The target was a bacterial DNA-binding protein of the histone family.

Target sequence: MTKTDLINKIAEDAGISKTAAAKAITAMTEGITEALKEKDGKIALIGFGTFSKAHREARTGRNPQTGKAIKIPARNVVKFTPGKKLKESI

Starting minibinder sequence: HEEDEDNLSPNEKEFMKNLQTMARVLGAAIVEGKANGDPVEIVTGAAGLMVVMDTYISDGYSEDQAFDEATKLFAKNLPPKAAKAFLRIMNQ

Modelled complex:
């Protein structure tokens, strides 16, 4: 099955247009790919959860607004925070 | 865990674990999304499958070969009942 065939299949299975499926899948695949390559990256999967490389250090606290890009040496750990949908499946 | 991963750096080991967890979660999403008629689950799971396909394609696999390897990886990380349902869905 080619990627185009898969997109068309998913559009049918999901009950959405082929154009909507192609755009959504392409945006997600590119975003997931880039995030998984990043050492500090994270990827949020809407309705499922977030994969992140959690650093024991608050490498930013950049959540305090614009930014506190505080870079702290880190031990990379993979953290998965389940979303609402996954918790209901378990 | 995969013991033959001992030759991998800590980053590579975390990437592989993340990939396997993603395959389990997103494979289940395809199965449940199809059963429930939930387009968000189906699209999300399909995006994950295509990420894995792209990894194989960048290694020189054809799209058909990449699809076969990606579906095998997803099925391998699912419970047996879900794996059978997943493979049936993807082969329709």
């Amino acid at each position: 099955m080619t990627k185009t065939d898969l997109i068309n299949k998913i559009a049918e299975d999901a009950g959405i247009s082929k154009t909507a499926a192609a755009k959504a899948i392409t945006a997600m695949t590119e975003g997931i790919t880039e995030a998984l390559k990043e050492k500090d990256g994270k990827i949020a999967l809407i309705g499922f959860g977030t994969f992140s490389k959690a650093h024991r250090e608050a490498r930013t606290g950049r959540n305090p607004q614009t930014g506190k890009a505080i870079k702290i040496p880190a031990r990379n750990v993979v953290k998965f925070t389940p979303g609402k949908k996954l918790k209901e499946s378990i | 865990h995969e013991e033959d991963e001992d030759n991998l750096s800590p980053n590579e080991k975390e990437f592989m674990k993340n990939l396997q967890t993603m395959a389990r979660v997103l494979g289940a999403a395809i199965v449940e999304g199809k059963a429930n008629g939930d387009p968000v689950e189906i699209v999300t799971g399909a995006a994950g499958l295509m990420v894995v396909m792209d990894t194989y394609i960048s290694d020189g696999y054809s799209e058909d070969q990449a699809f076969d390897e990606a579906t095998k990886l997803f099925a391998k990380n699912l419970p047996p009942k879900a794996a059978k349902a997943f493979l049936r869905i993807m082969n329709q």

All structures and binding outcomes here were predicted by computation, and none was measured.

## Variant 1: position 53

Binder methionine 53, which only grazed target Met1, Lys3 and Leu6, was mutated to leucine. Predicted binding to the target was lower. The variant could not be placed reliably, and the methionine's sparse contacts did not explain the loss. The starting design remained the parent.

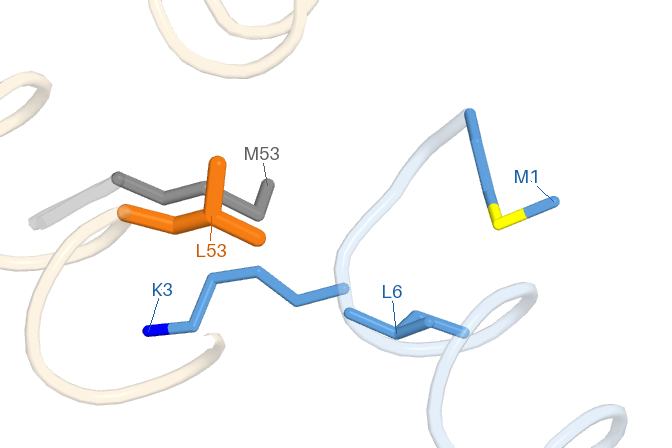
Methionine 53 to leucine is overlaid on the parent's pose, with the old side chain gray, the new one orange, and target Met1, Lys3 and Leu6 blue. In every panel, a dashed line is a polar contact in that particular model; some don't hold up in repeat predictions, and the text doesn't count them.

## Variant 2: position 26

Leucine 26, in binder helix 2 and without a stable target contact, was mutated to phenylalanine. The computed effect on binding was favorable. The ring packed against target Phe48, Phe51 and Phe80, and binder Asn18 gained a hydrogen bond to the backbone of target Phe80. The larger side chain probably reached an aromatic cluster that leucine could not. This variant became the parent.

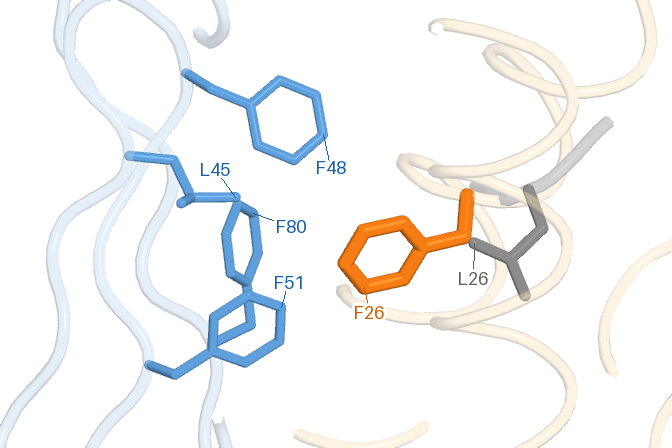
Leucine 26 to phenylalanine is shown with target Leu45, Phe48, Phe51 and Phe80.

## Variant 3: position 54

Aspartate 54 in binder helix 3, which formed a salt bridge with target Lys3, was mutated to tryptophan. Predicted affinity fell sharply relative to the parent. No dependable complex emerged, but losing the charge pair and adding a bulky ring were both plausible causes.

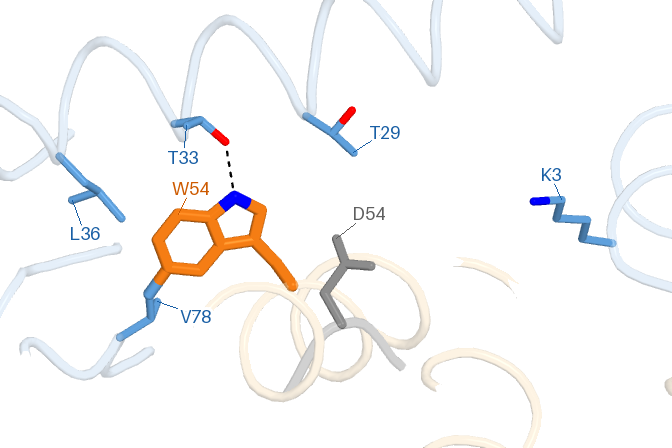
Aspartate 54 to tryptophan is shown with target Lys3, Thr29, Thr33, Leu36 and Val78.

## Variant 4: positions 42 and 67

Binder isoleucine 42 was mutated to aspartate, and phenylalanine 67 to valine. The isoleucine had rested against target Ile10 and Ala14, and the phenylalanine, in helix 4, against target Met1. The pair appeared to impair modeled binding severely. The binding geometry was uncertain. A charge beside nonpolar residues, a smaller side chain at position 67, or both could have been responsible.

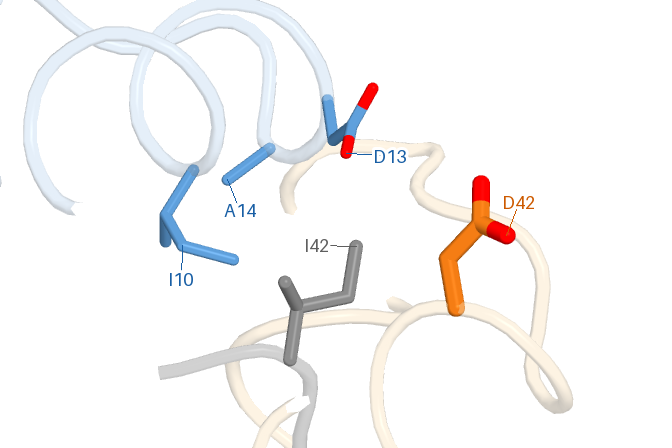
Isoleucine 42 to aspartate is overlaid on the parent's pose beside target Ile10, Asp13 and Ala14.

## Variant 5: position 92

The binder's terminal glutamine 92, which brushed target Lys9 and Asp13, was mutated to tyrosine. Predicted binding was steady. The tyrosine found no lasting partner, suggesting that this chain end contributed little, and the parent was kept.

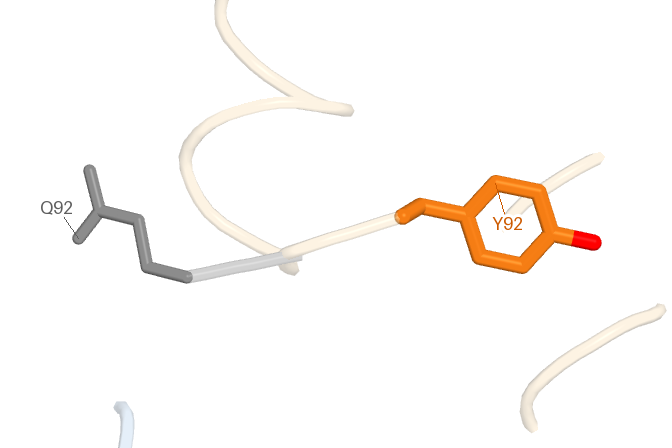
Glutamine 92 to tyrosine is shown with the parent overlaid on the new pose and no target residue near enough to draw.

## Variant 6: positions 26 and 59

Binder phenylalanine 26 and aspartate 59 were both mutated to valine. The ring had met the target's aromatic cluster, while the aspartate had formed salt bridges with target Arg56, Arg59 and Arg75 and touched Ile72. The predicted effect on binding was strongly unfavorable. No reliable pose was obtained. Valine offered neither the ring's reach nor the acid's charge, so either loss might have mattered.

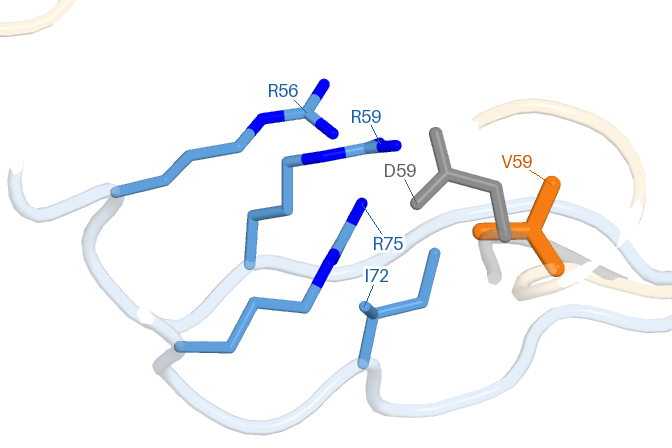
Aspartate 59 to valine is overlaid on the parent's pose beside target Arg56, Arg59, Ile72 and Arg75.

## Variant 7: position 55

Threonine 55 in binder helix 3, whose backbone hydrogen-bonded to target Arg75, was mutated to glutamate. Computed affinity rose relative to the parent. The glutamate kept that bond, added a salt bridge to the same arginine and packed against target Val77. A further negative charge probably suited this arginine-rich surface. The mutation was carried forward.

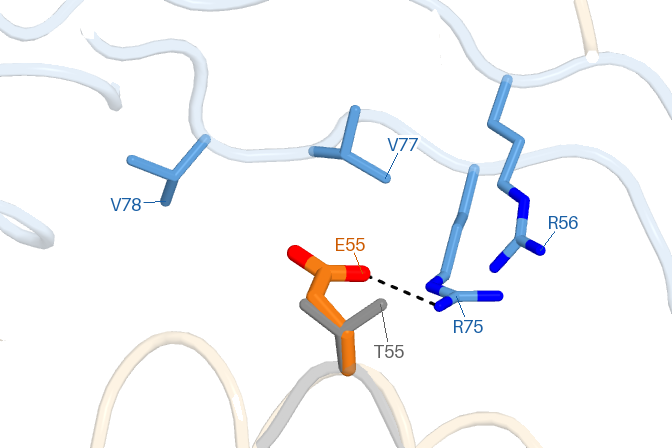
Threonine 55 to glutamate is shown with target Arg56, Arg75, Val77 and Val78.

## Variant 8: positions 46 and 51

In binder helix 3, alanine 46 was mutated to tyrosine and valine 51 to leucine. They had touched target Ile10 and Val78, respectively. Together the mutations appeared to improve modeled binding.

Tyr46 lay against target Leu6 and Ile10 and hydrogen-bonded to Asp13, while Leu51 met target Thr29. Nearby, binder Ile42 exchanged its contact with target Ile10 for one with Asp13. The larger side chains probably filled the interface more fully, although neither could be credited alone. Both entered the parent.

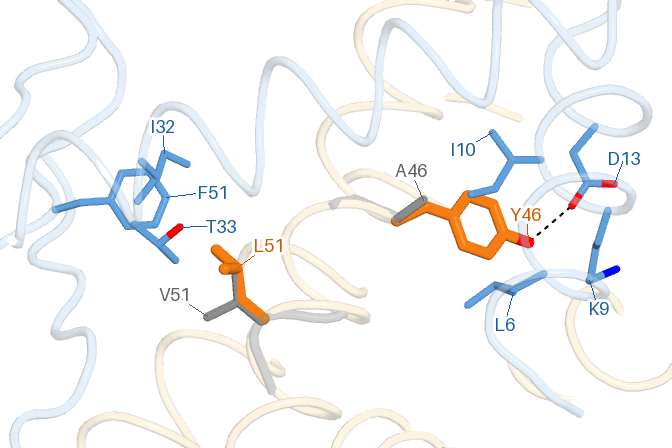
Alanine 46 to tyrosine and valine 51 to leucine are shown with target Leu6, Lys9, Ile10, Asp13, Ile32, Thr33 and Phe51.

## Variant 9: position 67

Binder phenylalanine 67, in contact with target Met1, was mutated to leucine. Expected binding held steady. Leucine preserved the contact, so an aromatic ring seemed unnecessary there. The mutation was not retained.

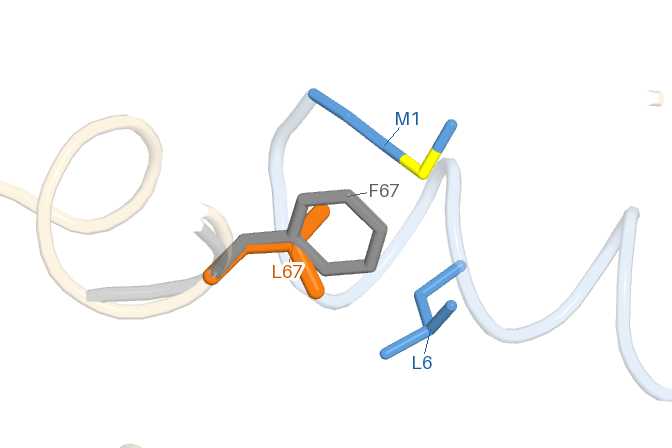
Phenylalanine 67 to leucine is shown with target Met1 and Leu6.

## Variant 10: positions 15, 24 and 42

This variant combined binder phenylalanine 15 to histidine, arginine 24 to lysine and isoleucine 42 to threonine. On the target, the first had touched Arg56 and Val77, the second Ile90, and the third Asp13 and Ala14. The predicted effect on binding was essentially null.

His15 and Thr42 preserved the earlier packing, and the histidine added a hydrogen bond to target Arg56, but Lys24 made no stable contact. Small gains and losses may have canceled. The parent was unchanged.

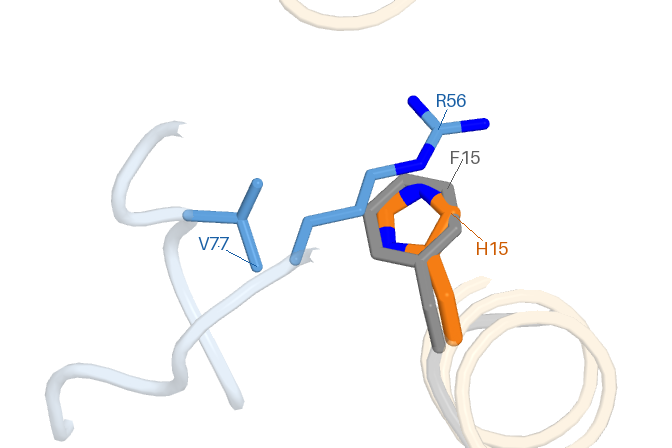
Phenylalanine 15 to histidine is shown with target Arg56 and Val77.

## Variant 11: position 18

Asparagine 18 in binder helix 2 was mutated to glutamate. It had hydrogen-bonded to the backbone of target Val78 and Phe80 and leaned on Lys79. Predicted affinity fell below the parent's. The glutamate formed a salt bridge with that lysine but lost both hydrogen bonds. A carboxylate, which is costly to strip of water and cannot donate hydrogen bonds, was probably a poor neighbor for the strand's backbone.

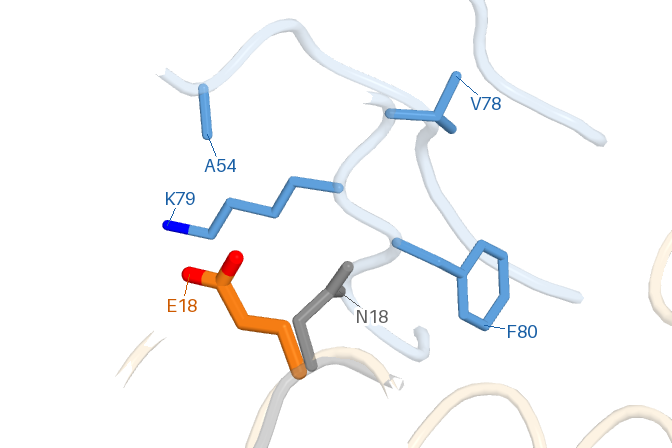
Asparagine 18 to glutamate is shown with target Ala54, Val78, Lys79 and Phe80.

## Variant 12: position 55

Binder glutamate 55, which paired with target Arg75 and touched Val77, was mutated to arginine. The change appeared to impair computed binding greatly. Arg55 gave up those contacts and hydrogen-bonded to the backbone of target Val78, which lost its bond to binder Asn18. Although binder Ser58 gained hydrogen bonds to target Arg75, a positive charge near the target's arginines probably outweighed them.

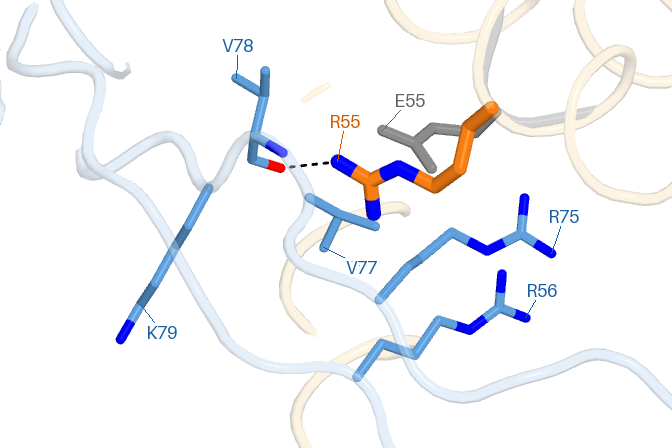
Glutamate 55 to arginine is shown with target Arg56, Arg75, Val77, Val78 and Lys79.

## Variant 13: positions 11, 24 and 28

Binder helix 2 received asparagine 11 to glutamine, arginine 24 to lysine and alanine 28 to leucine. The asparagine had hydrogen-bonded to the backbone of target His55 and Glu57, the arginine had touched target Ile90, and the alanine had lacked a consistent partner. Modeled binding was lower.

Lys24 and Leu28 both reached target Ile90, but Gln11 held no stable contact. Its extra methylene may have displaced the amide from the target backbone, although this mutation was not tested alone.

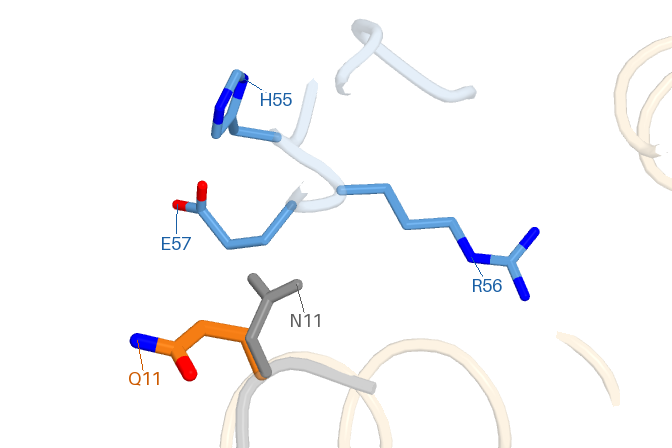
Asparagine 11 to glutamine is shown with target His55, Arg56 and Glu57.

## Variant 14: positions 11 and 53

Binder asparagine 11, bonded to the backbone of target His55 and Glu57, was mutated to aspartate, and methionine 53, in light contact with target Met1, Lys3 and Leu6, to arginine. The expected effect on binding was unfavorable.

Asp11 lost the hydrogen bonds and brought a like charge close to target Glu57. Arg53 grazed target Lys3, which lost its salt bridge to binder Asp54. Charge mismatch at either site could have explained the decline.

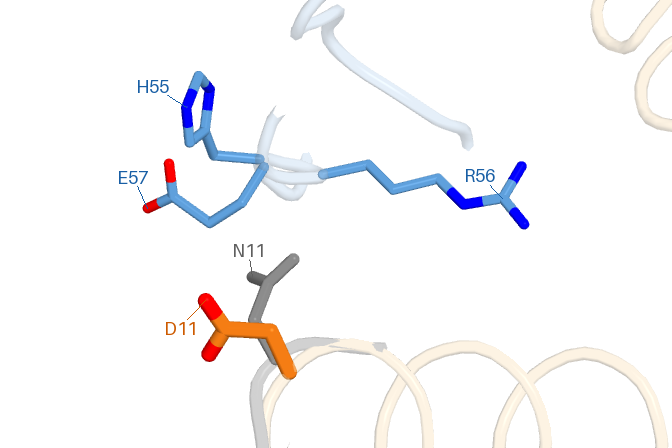
Asparagine 11 to aspartate is shown with target His55, Arg56 and Glu57.

## Variant 15: position 54

Binder aspartate 54, the partner of target Lys3, was mutated to glutamate. Predicted affinity stayed level with the parent's. The salt bridge survived, though a few packing contacts elsewhere lapsed, suggesting that charge mattered more than length here. Aspartate was kept.

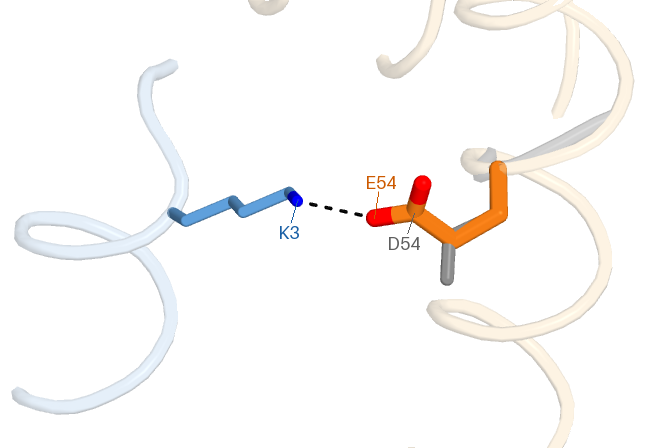
Aspartate 54 to glutamate is shown with target Lys3.

## Variant 16: positions 55, 59 and 89

Binder glutamate 55 was mutated to isoleucine, aspartate 59 to glutamate and isoleucine 89 to leucine. Both acids had paired with target Arg75, and the aspartate also with target Arg56 and Arg59. The backbone of residue 89, in helix 5, had hydrogen-bonded to target Lys9. The combination appeared to impair predicted binding.

Glu59 and Leu89 kept their predecessors' contacts, whereas Ile55 scarcely reached target Arg56 and Arg75. Losing the acid at position 55 was a likely cause, but the salt bridge from binder Lys34 to target Asp13 also disappeared.

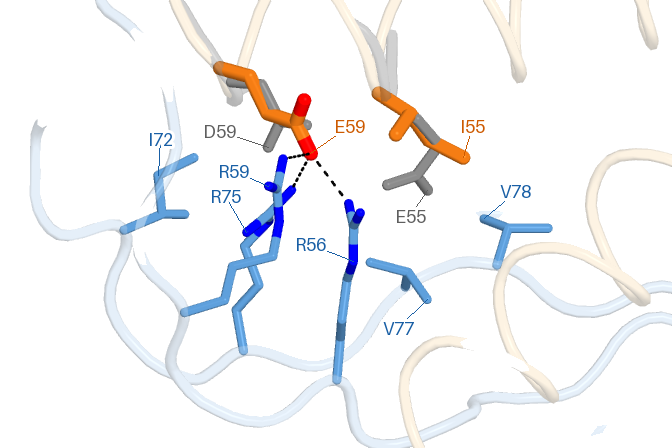
Aspartate 59 to glutamate and glutamate 55 to isoleucine are shown with target Arg56, Arg59, Ile72, Arg75, Val77 and Val78.

## Variant 17: positions 18, 51 and 55

This variant combined binder asparagine 18 to isoleucine, leucine 51 to phenylalanine and glutamate 55 to aspartate. The asparagine had bonded to the target backbone on either side of Lys79, the leucine had touched target Thr29, and the glutamate had engaged target Arg75 and Val77. Computed binding was higher.

Binder Phe51 spanned target Thr29, Ile32 and Val78, and Asp55 kept the salt bridge. Ile18 lay against target Lys79 without the backbone hydrogen bonds, which were therefore dispensable in this combination. Broader nonpolar packing may have compensated, but the individual contributions were not separated. This variant became the parent.

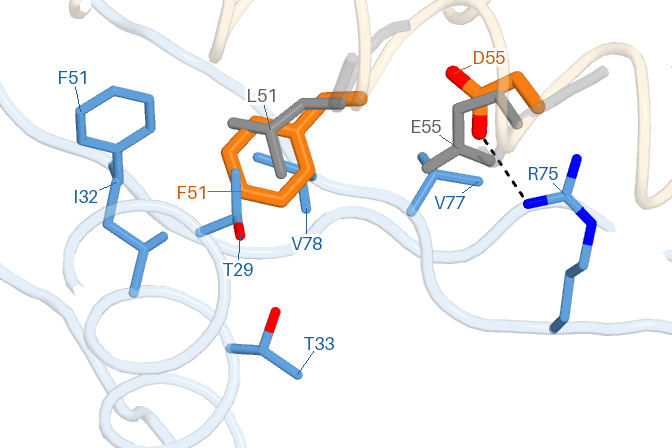
Leucine 51 to phenylalanine and glutamate 55 to aspartate are shown with target Thr29, Ile32, Thr33, Phe51, Arg75, Val77 and Val78.

## Variant 18: positions 12 and 26

Binder glutamate 12, salt-bridged to target Arg56 and Arg59, was mutated to lysine, and phenylalanine 26, seated against the target's aromatic cluster, to isoleucine. The modeled effect on binding was highly unfavorable. Lys12 only skimmed target Arg59, Ile26 had no lasting contact, and binder Asn11 lost its bonds to the target backbone. Both the charge reversal and the missing ring could have contributed.

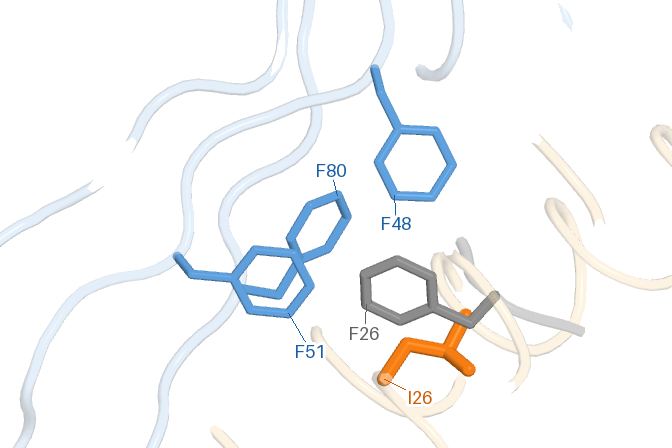
Phenylalanine 26 to isoleucine is shown with target Phe48, Phe51 and Phe80.

## What the predictions favored

Variant 17 ranked best overall, with predicted binding far better than that of the starting design. It differed from the start at Ile18, Phe26, Tyr46, Phe51 and Asp55.

Final sequence: HEEDEDNLSPNEKEFMKILQTMARVFGAAIVEGKANGDPVEIVTGYAGLMFVMDDYISDGYSEDQAFDEATKLFAKNLPPKAAKAFLRIMNQ

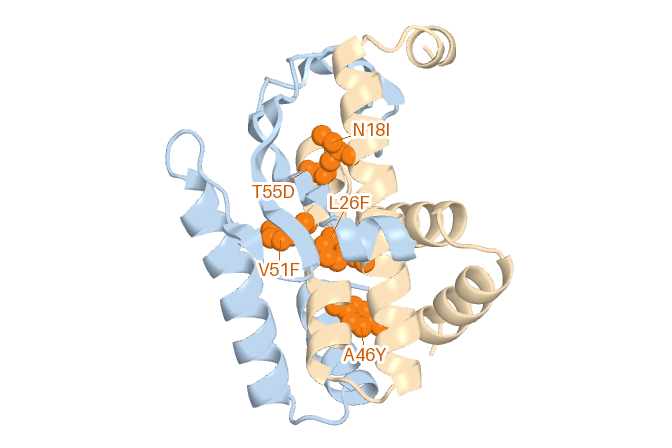
The final complex is shown with the target pale blue, the binder pale orange, and side chains that differ from the start as orange spheres.

The predictions favored large rings against the target's nonpolar surface. The clearest case was binder Phe26 against target Phe48, Phe51 and Phe80. Binder Tyr46 and Phe51 extended the packing onto the target's helices, although they, like Ile18, were tested only in combinations.

Around this core, the predictions favored acids facing the target's basic residues: binder position 54 toward target Lys3, 55 toward target Arg75 and, on less direct evidence, 12 and 59 toward target Arg56 and Arg59. Either aspartate or glutamate served at 54 and 55. Asparagine seemed to suit binder position 11, while leucine at 67, tyrosine at 92 and the joint changes at 15, 24 and 42 were tolerated.

The single mutations to avoid were arginine at binder position 55, tryptophan at 54, glutamate at 18 and, for unclear reasons, leucine at 53. The combined variants also argued against shrinking Phe26, placing an acid at 42, or removing the acids that faced the target's arginines.